# Designing a minibinder against a polyketide cyclase

A proline, followed directly by a glycine, marks a surface loop of the target, a polyketide cyclase from Micromonosporaceae. A 67-residue minibinder meets this loop and its surroundings with its second and third helices.

Target sequence: MTQVDRQKNHERAIRRMTEAFNSGEVDIVDELVEDTDDVEKTPMPGTSRDRLGLKLKIQHLRSAFPDGKFSIEEITSDGDTVTFRWKLEGTQRGRFLGKQASNRKVSFTGQDVVTFRDGKMVEHRSLDNKGGMLRSRFD

Starting binder: MTEEEQTEKGIKAVEELMKKLRKKYPDADDSDLAGRAIQILVKSGKYPLEVIFNLIDFAYELIEERQ

Predicted complex (target, then binder):
């Protein structure tokens, strides 16, 4: 398999993760992410660094933003690393990160980096401090 | 047991687990220890998902208050 073919598969995996967020179907995480203790390098406070923590993050976000839509605005591959810029739009209908439901619309962006090995995600990192959601959520 | 009572029980469990986990992972910060504690509670099957979310939010508040 060529590097271009591997990179296409990596980018497809990132888009499938976006679909998992938008649908709430977290079981796909088990297919896409390596079952290690330390895949998530920038975990949200109170979540674990493994696949379970990622699943809980998705489910928690869906609970807080039930109309939330996560989209990829830009995606770039370099070797086995994918960098992507994303946008999340929705209404905060539930408590999240210590904040009571505001019932306000949010629109925020962030940039993440994922490293692949043997077709699975082995490292995920948000380049924004604690995810862009905190910084861009407030005027 | 009400969701509120389950949450209070879970908060105590998180705090107790974090104390034990600090001995095992002396270099981990409180955020990491809370995440590990909550992972244990999720795997135990004793708490519904909405209670788990309350525990995550509690851990976040606790960690932010100490900063």
């Amino acid at each position: 398999m060529t590097q271009v073919d591997r990179q296409k598969n990596h980018e497809r995996a990132i888009r499938r993760m976006t679909e998992a967020f938008n649908s709430g179907e977290v079981d796909i995480v088990d297919e896409l992410v390596e079952d290690t203790d330390d895949v998530e390098k920038t975990p949200m406070p109170g979540t674990s660094r493994d696949r379970l923590g990622l699943k809980l993050k998705i489910q928690h976000l869906r609970s807080a933003f039930p109309d939330g839509k996560f989209s990829i605005e830009e995606i770039t591959s370099d070797g086995d690393t994918v960098t992507f810029r994303w946008k999340l739009e929705g209404t905060q209908r539930g408590r999240f990160l210590g904040k009571q439901a505001s019932n306000r619309k949010v629109s925020f962006t962030g940039q993440d980096v994922v490293t692949f090995r043997d077709g699975k995600m082995v490292e995920h990192r948000s380049l924004d401090n604690k995810g862009g959601m905190l910084r861009s959520r407030f005027d | 047991m009400t969701e509120e009572e389950q949450t209070e029980k879970g908060i105590k469990a998180v705090e107790e687990l974090m104390k034990k986990l600090r001995k095992k992972y002396p270099d981990a910060d409180d955020s990491d220890l809370a995440g590990r504690a909550i992972q244990i509670l999720v795997k135990s099957g004793k708490y519904p998902l909405e209670v788990i979310f309350n525990l995550i939010d509690f851990a976040y508040e606790l960690i932010e208050e100490r900063q």

All structures and binding effects here are model predictions, so experiments might show something different. Each step mutates the reference, meaning the best binder so far.

## 1. D32E and Y60L

Binder D32 in helix 2 grazes target R49, while Y60 in helix 3 rests on target P45 and L97. What do D32E and Y60L do?

Prediction: Predicted affinity decreases, and both are dropped. E32 has no lasting contact. L60 keeps the tyrosine's partners, but binder I56 loses target H60 and binder E61 loses target G98. The fit of helix 3 may loosen, though either mutation could be responsible.

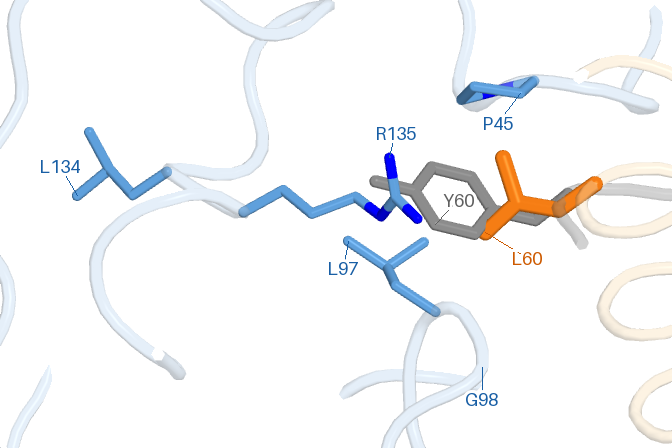
Y60L near target P45, L97 and G98, with the old side chain gray, the new one orange and target residues blue. Dashes in these pictures mark polar contacts in a single prediction; the discussion ignores those that don't recur across predictions.

## 2. A34E, L49Q and E61K

Binder A34 skims target G46, L49 leans on target Q59, and E61 forms a salt bridge with target R95 and touches G98. How do A34E, L49Q and E61K fare?

Prediction: The combination decreases predicted affinity and is discarded. Q49 hydrogen-bonds to target Q59, E34 finds no stable partner, and K61 keeps only target G98. Losing the salt bridge may contribute, but its effect is not isolated.

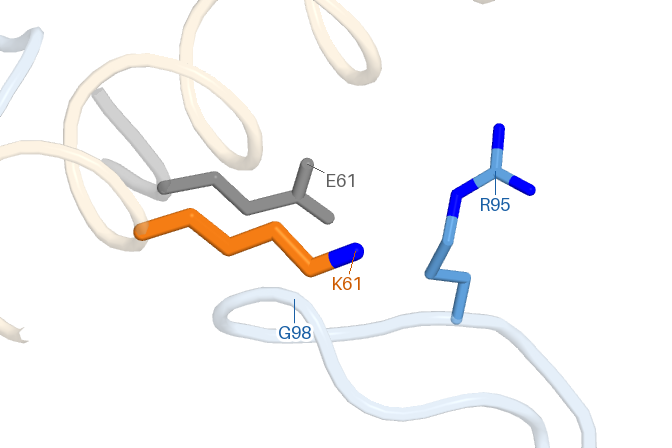
E61K beside target R95 and G98.

## 3. D57E and Y60T

Binder D57 hydrogen-bonds to the backbone of target L97, and Y60 lies against target P45 and L97. What follows from D57E with Y60T?

Prediction: Predicted affinity increases, and both enter the reference. E57 nestles against target F96 and its neighbors, forming a salt bridge with target R95 and hydrogen bonds to target H60 and the L97 and G98 backbone. T60 keeps only target L97. Glutamate's longer reach plausibly explains the gain, although the mutations arrive together.

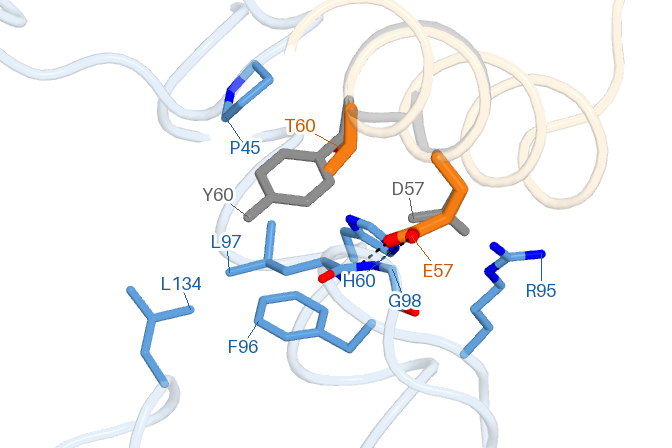
D57E and Y60T with target P45, H60, R95, F96, L97 and G98.

## 4. F53Y and E61D

In helix 3, binder F53 contacts target Q59, H60 and S63, and E61 pairs with target R95. What happens with F53Y and E61D?

Prediction: Neither is kept, as predicted affinity decreases. Y53 adds a hydrogen bond to the backbone of target Q59, and D61 retains the salt bridge. These contacts do not explain the loss.

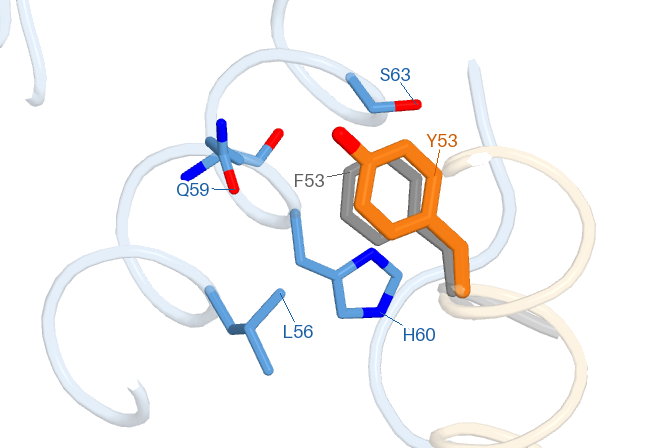
F53Y among target L56, Q59, H60 and S63.

## 5. Q39T, I56Y and T60A

Binder Q39 touches target S48 and L52 and hydrogen-bonds to D50. Binder I56 meets target H60, and T60 meets target L97. What comes of Q39T, I56Y and T60A?

Prediction: Predicted affinity decreases sharply, so the reference stands. The binder cannot be placed reliably, leaving its contacts unknown. Tyrosine may crowd the interface, or the shorter side chains may remove support.

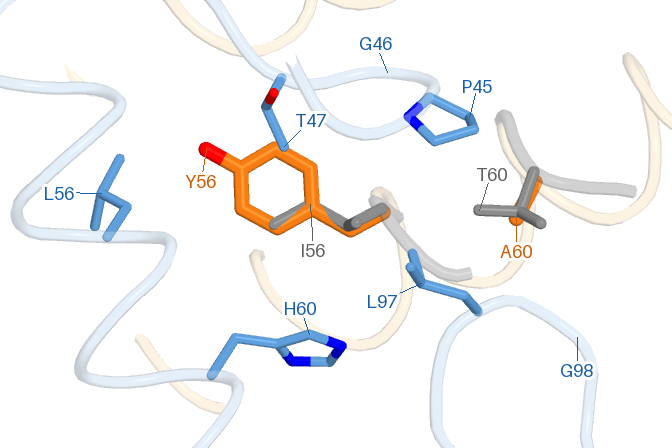
I56Y and T60A near target G46, T47, H60 and L97.

## 6. A59F

Binder A59 in helix 3 only brushes target G46. How does the much larger side chain of A59F fare?

Prediction: A large decrease in predicted affinity rules it out. F59 makes no persistent target contact. Binder S31 and T60 gain target P45, while I56 loses target H60 and T60 loses target L97. This suggests that the ring lacks room and shifts the binder.

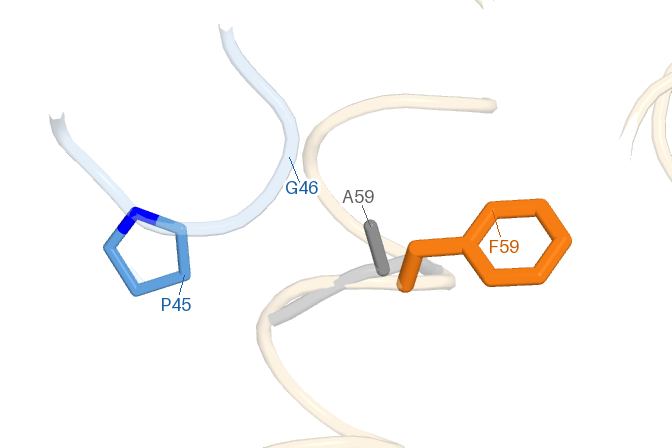
A59F beside target P45 and G46.

## 7. I52V and I56F

Binder I52 lightly touches target L56, and binder I56 sits against target H60. What do I52V and I56F change?

Prediction: Predicted affinity decreases steeply, and both are dropped. No trustworthy bound arrangement emerges. As in step 5, an aromatic ring at binder position 56 is a plausible cause, though neither step tests it alone.

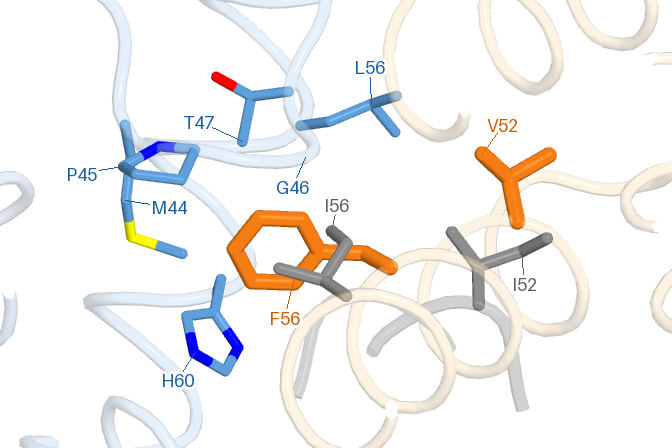
I52V and I56F near target G46, T47, L56 and H60.

## 8. D32E and A34I

In the current reference, binder D32 forms a salt bridge with target R49, and A34 skims target G46. What is the effect of D32E with A34I?

Prediction: The pair greatly decreases predicted affinity and is discarded. E32 loses the salt bridge, and I34 still only grazes the glycine. Binder I56 gains target G46, while T60 loses target L97. The lost charge pair, added bulk beside the loop, or both may be responsible.

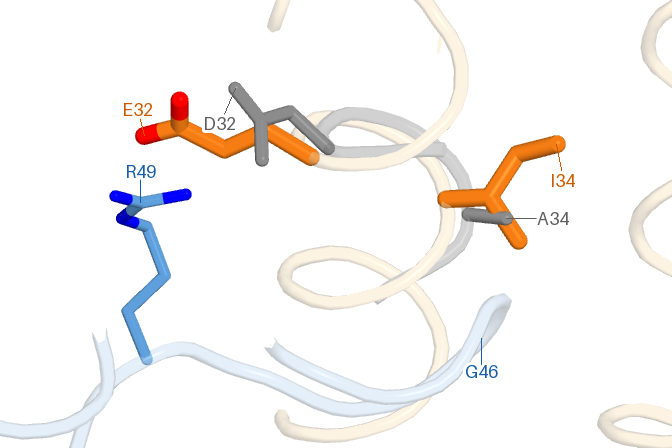
D32E and A34I with target G46 and R49.

## 9. A34E

Binder A34 lies just within reach of target G46. What does A34E do alone?

Prediction: Predicted affinity decreases strongly, so alanine stays. E34 makes only glancing contact with target G46, and binder I56 loses target H60. A long, charged side chain probably fits poorly against a stretch of backbone that offers no countercharge.

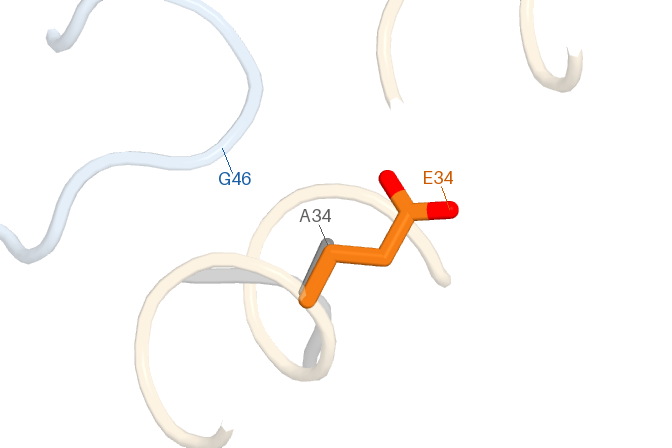
A34E beside target G46.

## 10. F53L

The ring of binder F53 lies across target Q59, H60 and S63. How does F53L compare?

Prediction: Predicted affinity increases, and L53 joins the reference. It retains target Q59 and H60 but gives up S63. Binder I52 gains target L56, while V42 loses it and Q39 loses target L52. A smaller hydrophobic group may seat better against this target helix, though the contacts alone do not settle why.

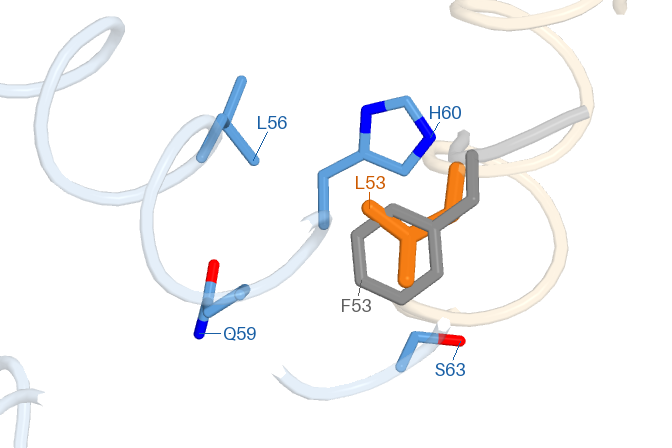
F53L among target L56, Q59, H60 and S63.

## 11. L49Q

Binder L49 leans on target Q59. What happens when L49Q makes this position polar?

Prediction: Leucine stays, because predicted affinity decreases. Q49 keeps the contact and adds a hydrogen bond, while target L56 trades binder I52 for V42. The new bond may not repay the cost of stripping water from the amide.

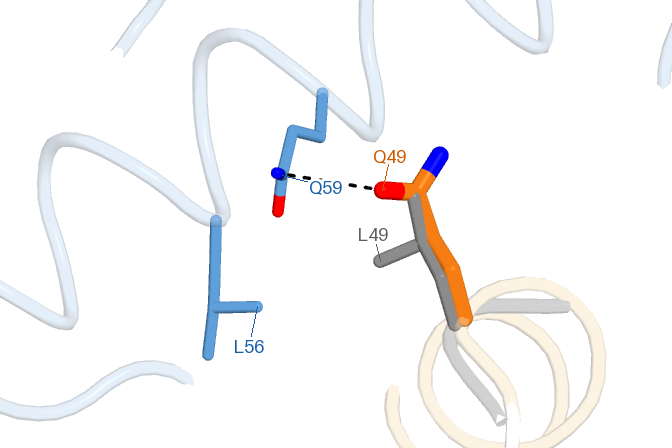
L49Q near target L56 and Q59.

## 12. S31T, A34S and T60Y

Binder S31 brushes target M44, P45 and G46, A34 skims target G46, and T60 touches target L97. What do S31T, A34S and T60Y do together?

Prediction: Predicted affinity increases, and all three are carried forward. T31 settles against target P43, M44 and P45, and S34 hydrogen-bonds to the backbone of target G46. The restored Y60 spans target P45, L97 and G98. Binder I56 and A59 also engage the proline loop. A closer fit around that loop likely helps, but no single mutation can take the credit.

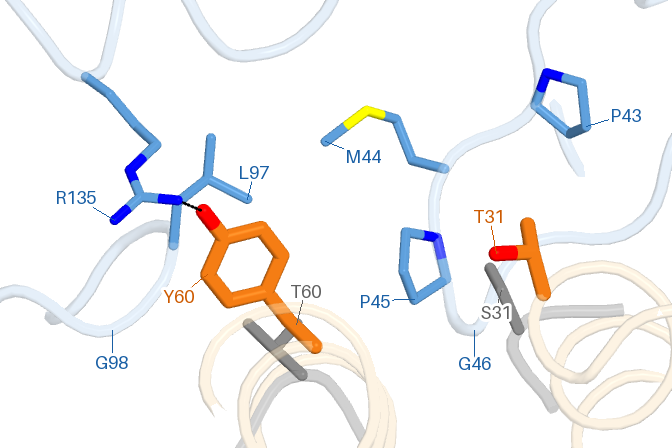
S31T and T60Y with target P43, M44, P45, L97 and G98.

## 13. E64R

Near the end of helix 3, binder E64 touches target P45. What does the charge reversal E64R do?

Prediction: Predicted affinity is essentially unchanged, and the reference keeps E64. R64 only grazes target L97. Binder I56 gains target H60, while V42 loses target L56. The glutamate's contact with the proline appears dispensable.

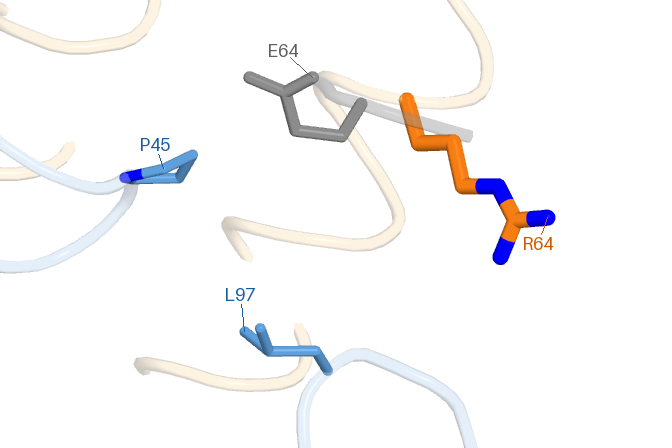
E64R near target P45 and L97.

## 14. D30L, Q39K and E64K

Binder D30 has no regular target partner, Q39 meets target S48, D50 and L52, and E64 touches target P45. How do D30L, Q39K and E64K fare?

Prediction: Predicted affinity stays about level, and none is adopted. K39 forms a salt bridge with target D50, L30 and K64 make no lasting contact, and binder T31 loses target M44 and P45. Gains and losses may cancel, or each may be small.

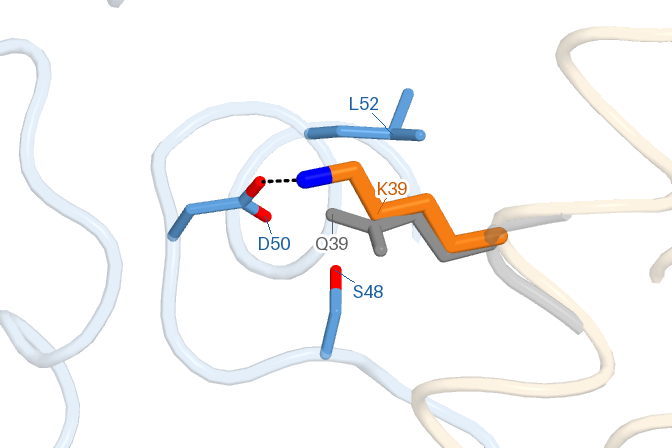
Q39K with target S48, D50 and L52.

## 15. Q39K and I56V

Binder Q39 hydrogen-bonds to target D50, and I56 now rests against target G46, T47 and L56. What results from Q39K with I56V?

Prediction: With little change in predicted affinity, the reference stands. K39 again pairs with target D50. V56 gives up only target T47, and binder L53 replaces V42 against target L56. A slightly smaller branched side chain seems tolerated at binder position 56.

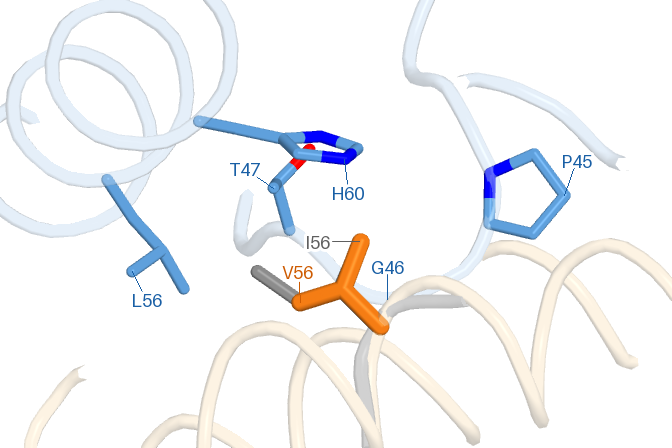
I56V near target G46, T47, L56 and H60.

## 16. Q39K

Binder Q39 lies against target S48 and L52 while hydrogen-bonding to D50. What does Q39K do by itself?

Prediction: Predicted affinity holds roughly steady, so Q39 remains. K39 turns the hydrogen bond into a salt bridge, while binder K43 loses target L52. Competition from water may leave the charge pair worth no more than the neutral bond.

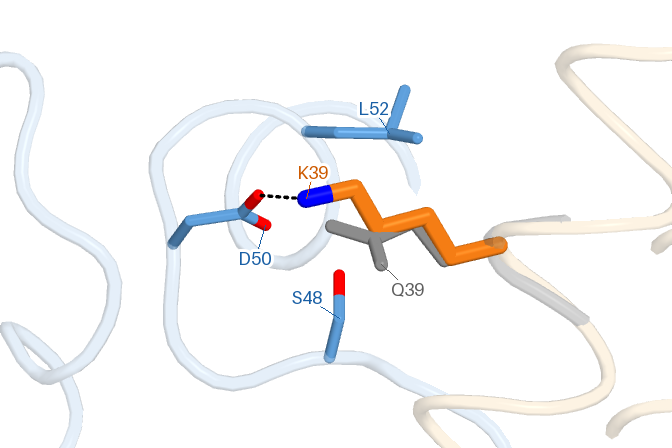
Q39K beside target S48, D50 and L52.

## 17. E61V

Binder E61 forms a salt bridge with target R95. What happens when E61V removes its charge?

Prediction: Predicted affinity is about the same, and the mutation is not kept. V61 only brushes target R95 and G98, and binder Y60 loses target G98. The bridge seems expendable, perhaps because binder E57 also pairs with that arginine.

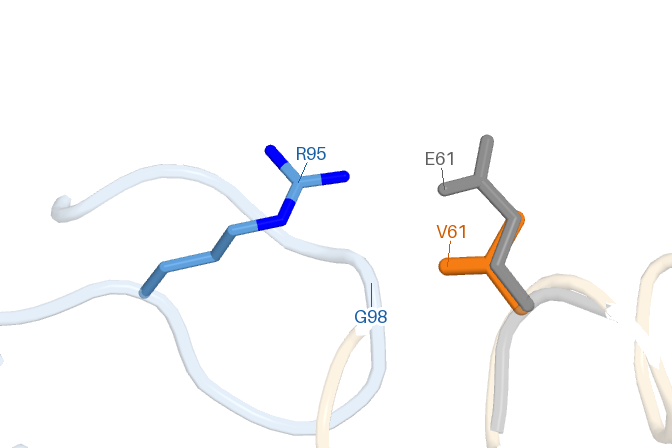
E61V beside target R95 and G98.

## The resulting design

The best design comes from step 12, with a large increase in predicted affinity over the start and a confidently modelled interface. It carries S31T, A34S, F53L and D57E, and position 60 is back to tyrosine.

Final binder: MTEEEQTEKGIKAVEELMKKLRKKYPDADDTDLSGRAIQILVKSGKYPLEVILNLIEFAYELIEERQ

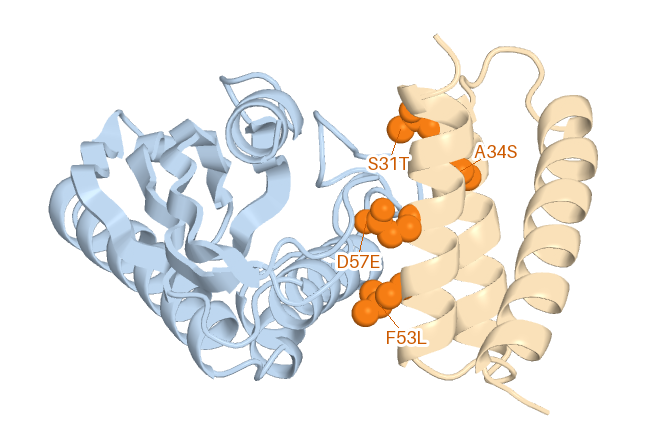
The final complex, with the target pale blue, the binder pale orange and side chains that differ from the start as orange spheres.

## What this target wants from a binder

The predictions favor compact side chains around target P45 and G46: threonine at binder position 31, serine at 34 and alanine at 59. They also favor glutamate at 57, reaching target H60, R95 and the L97 and G98 backbone, and tyrosine at 60, spanning both loops. The gains involving 31, 34, 57 and 60 all come from combined mutations.

Against the target helix bearing L56, Q59 and H60, the preference is for aliphatic groups: leucine at binder positions 49 and 53, and isoleucine or valine at 56. Binder D32 is worth keeping opposite target R49, whereas positions 39, 61 and 64 tolerate some substitution.

The predictions argue against large side chains at binder positions 34 and 59, glutamine at 49 and, less certainly, aromatic rings at 56. An added hydrogen bond or salt bridge does not by itself ensure higher predicted affinity.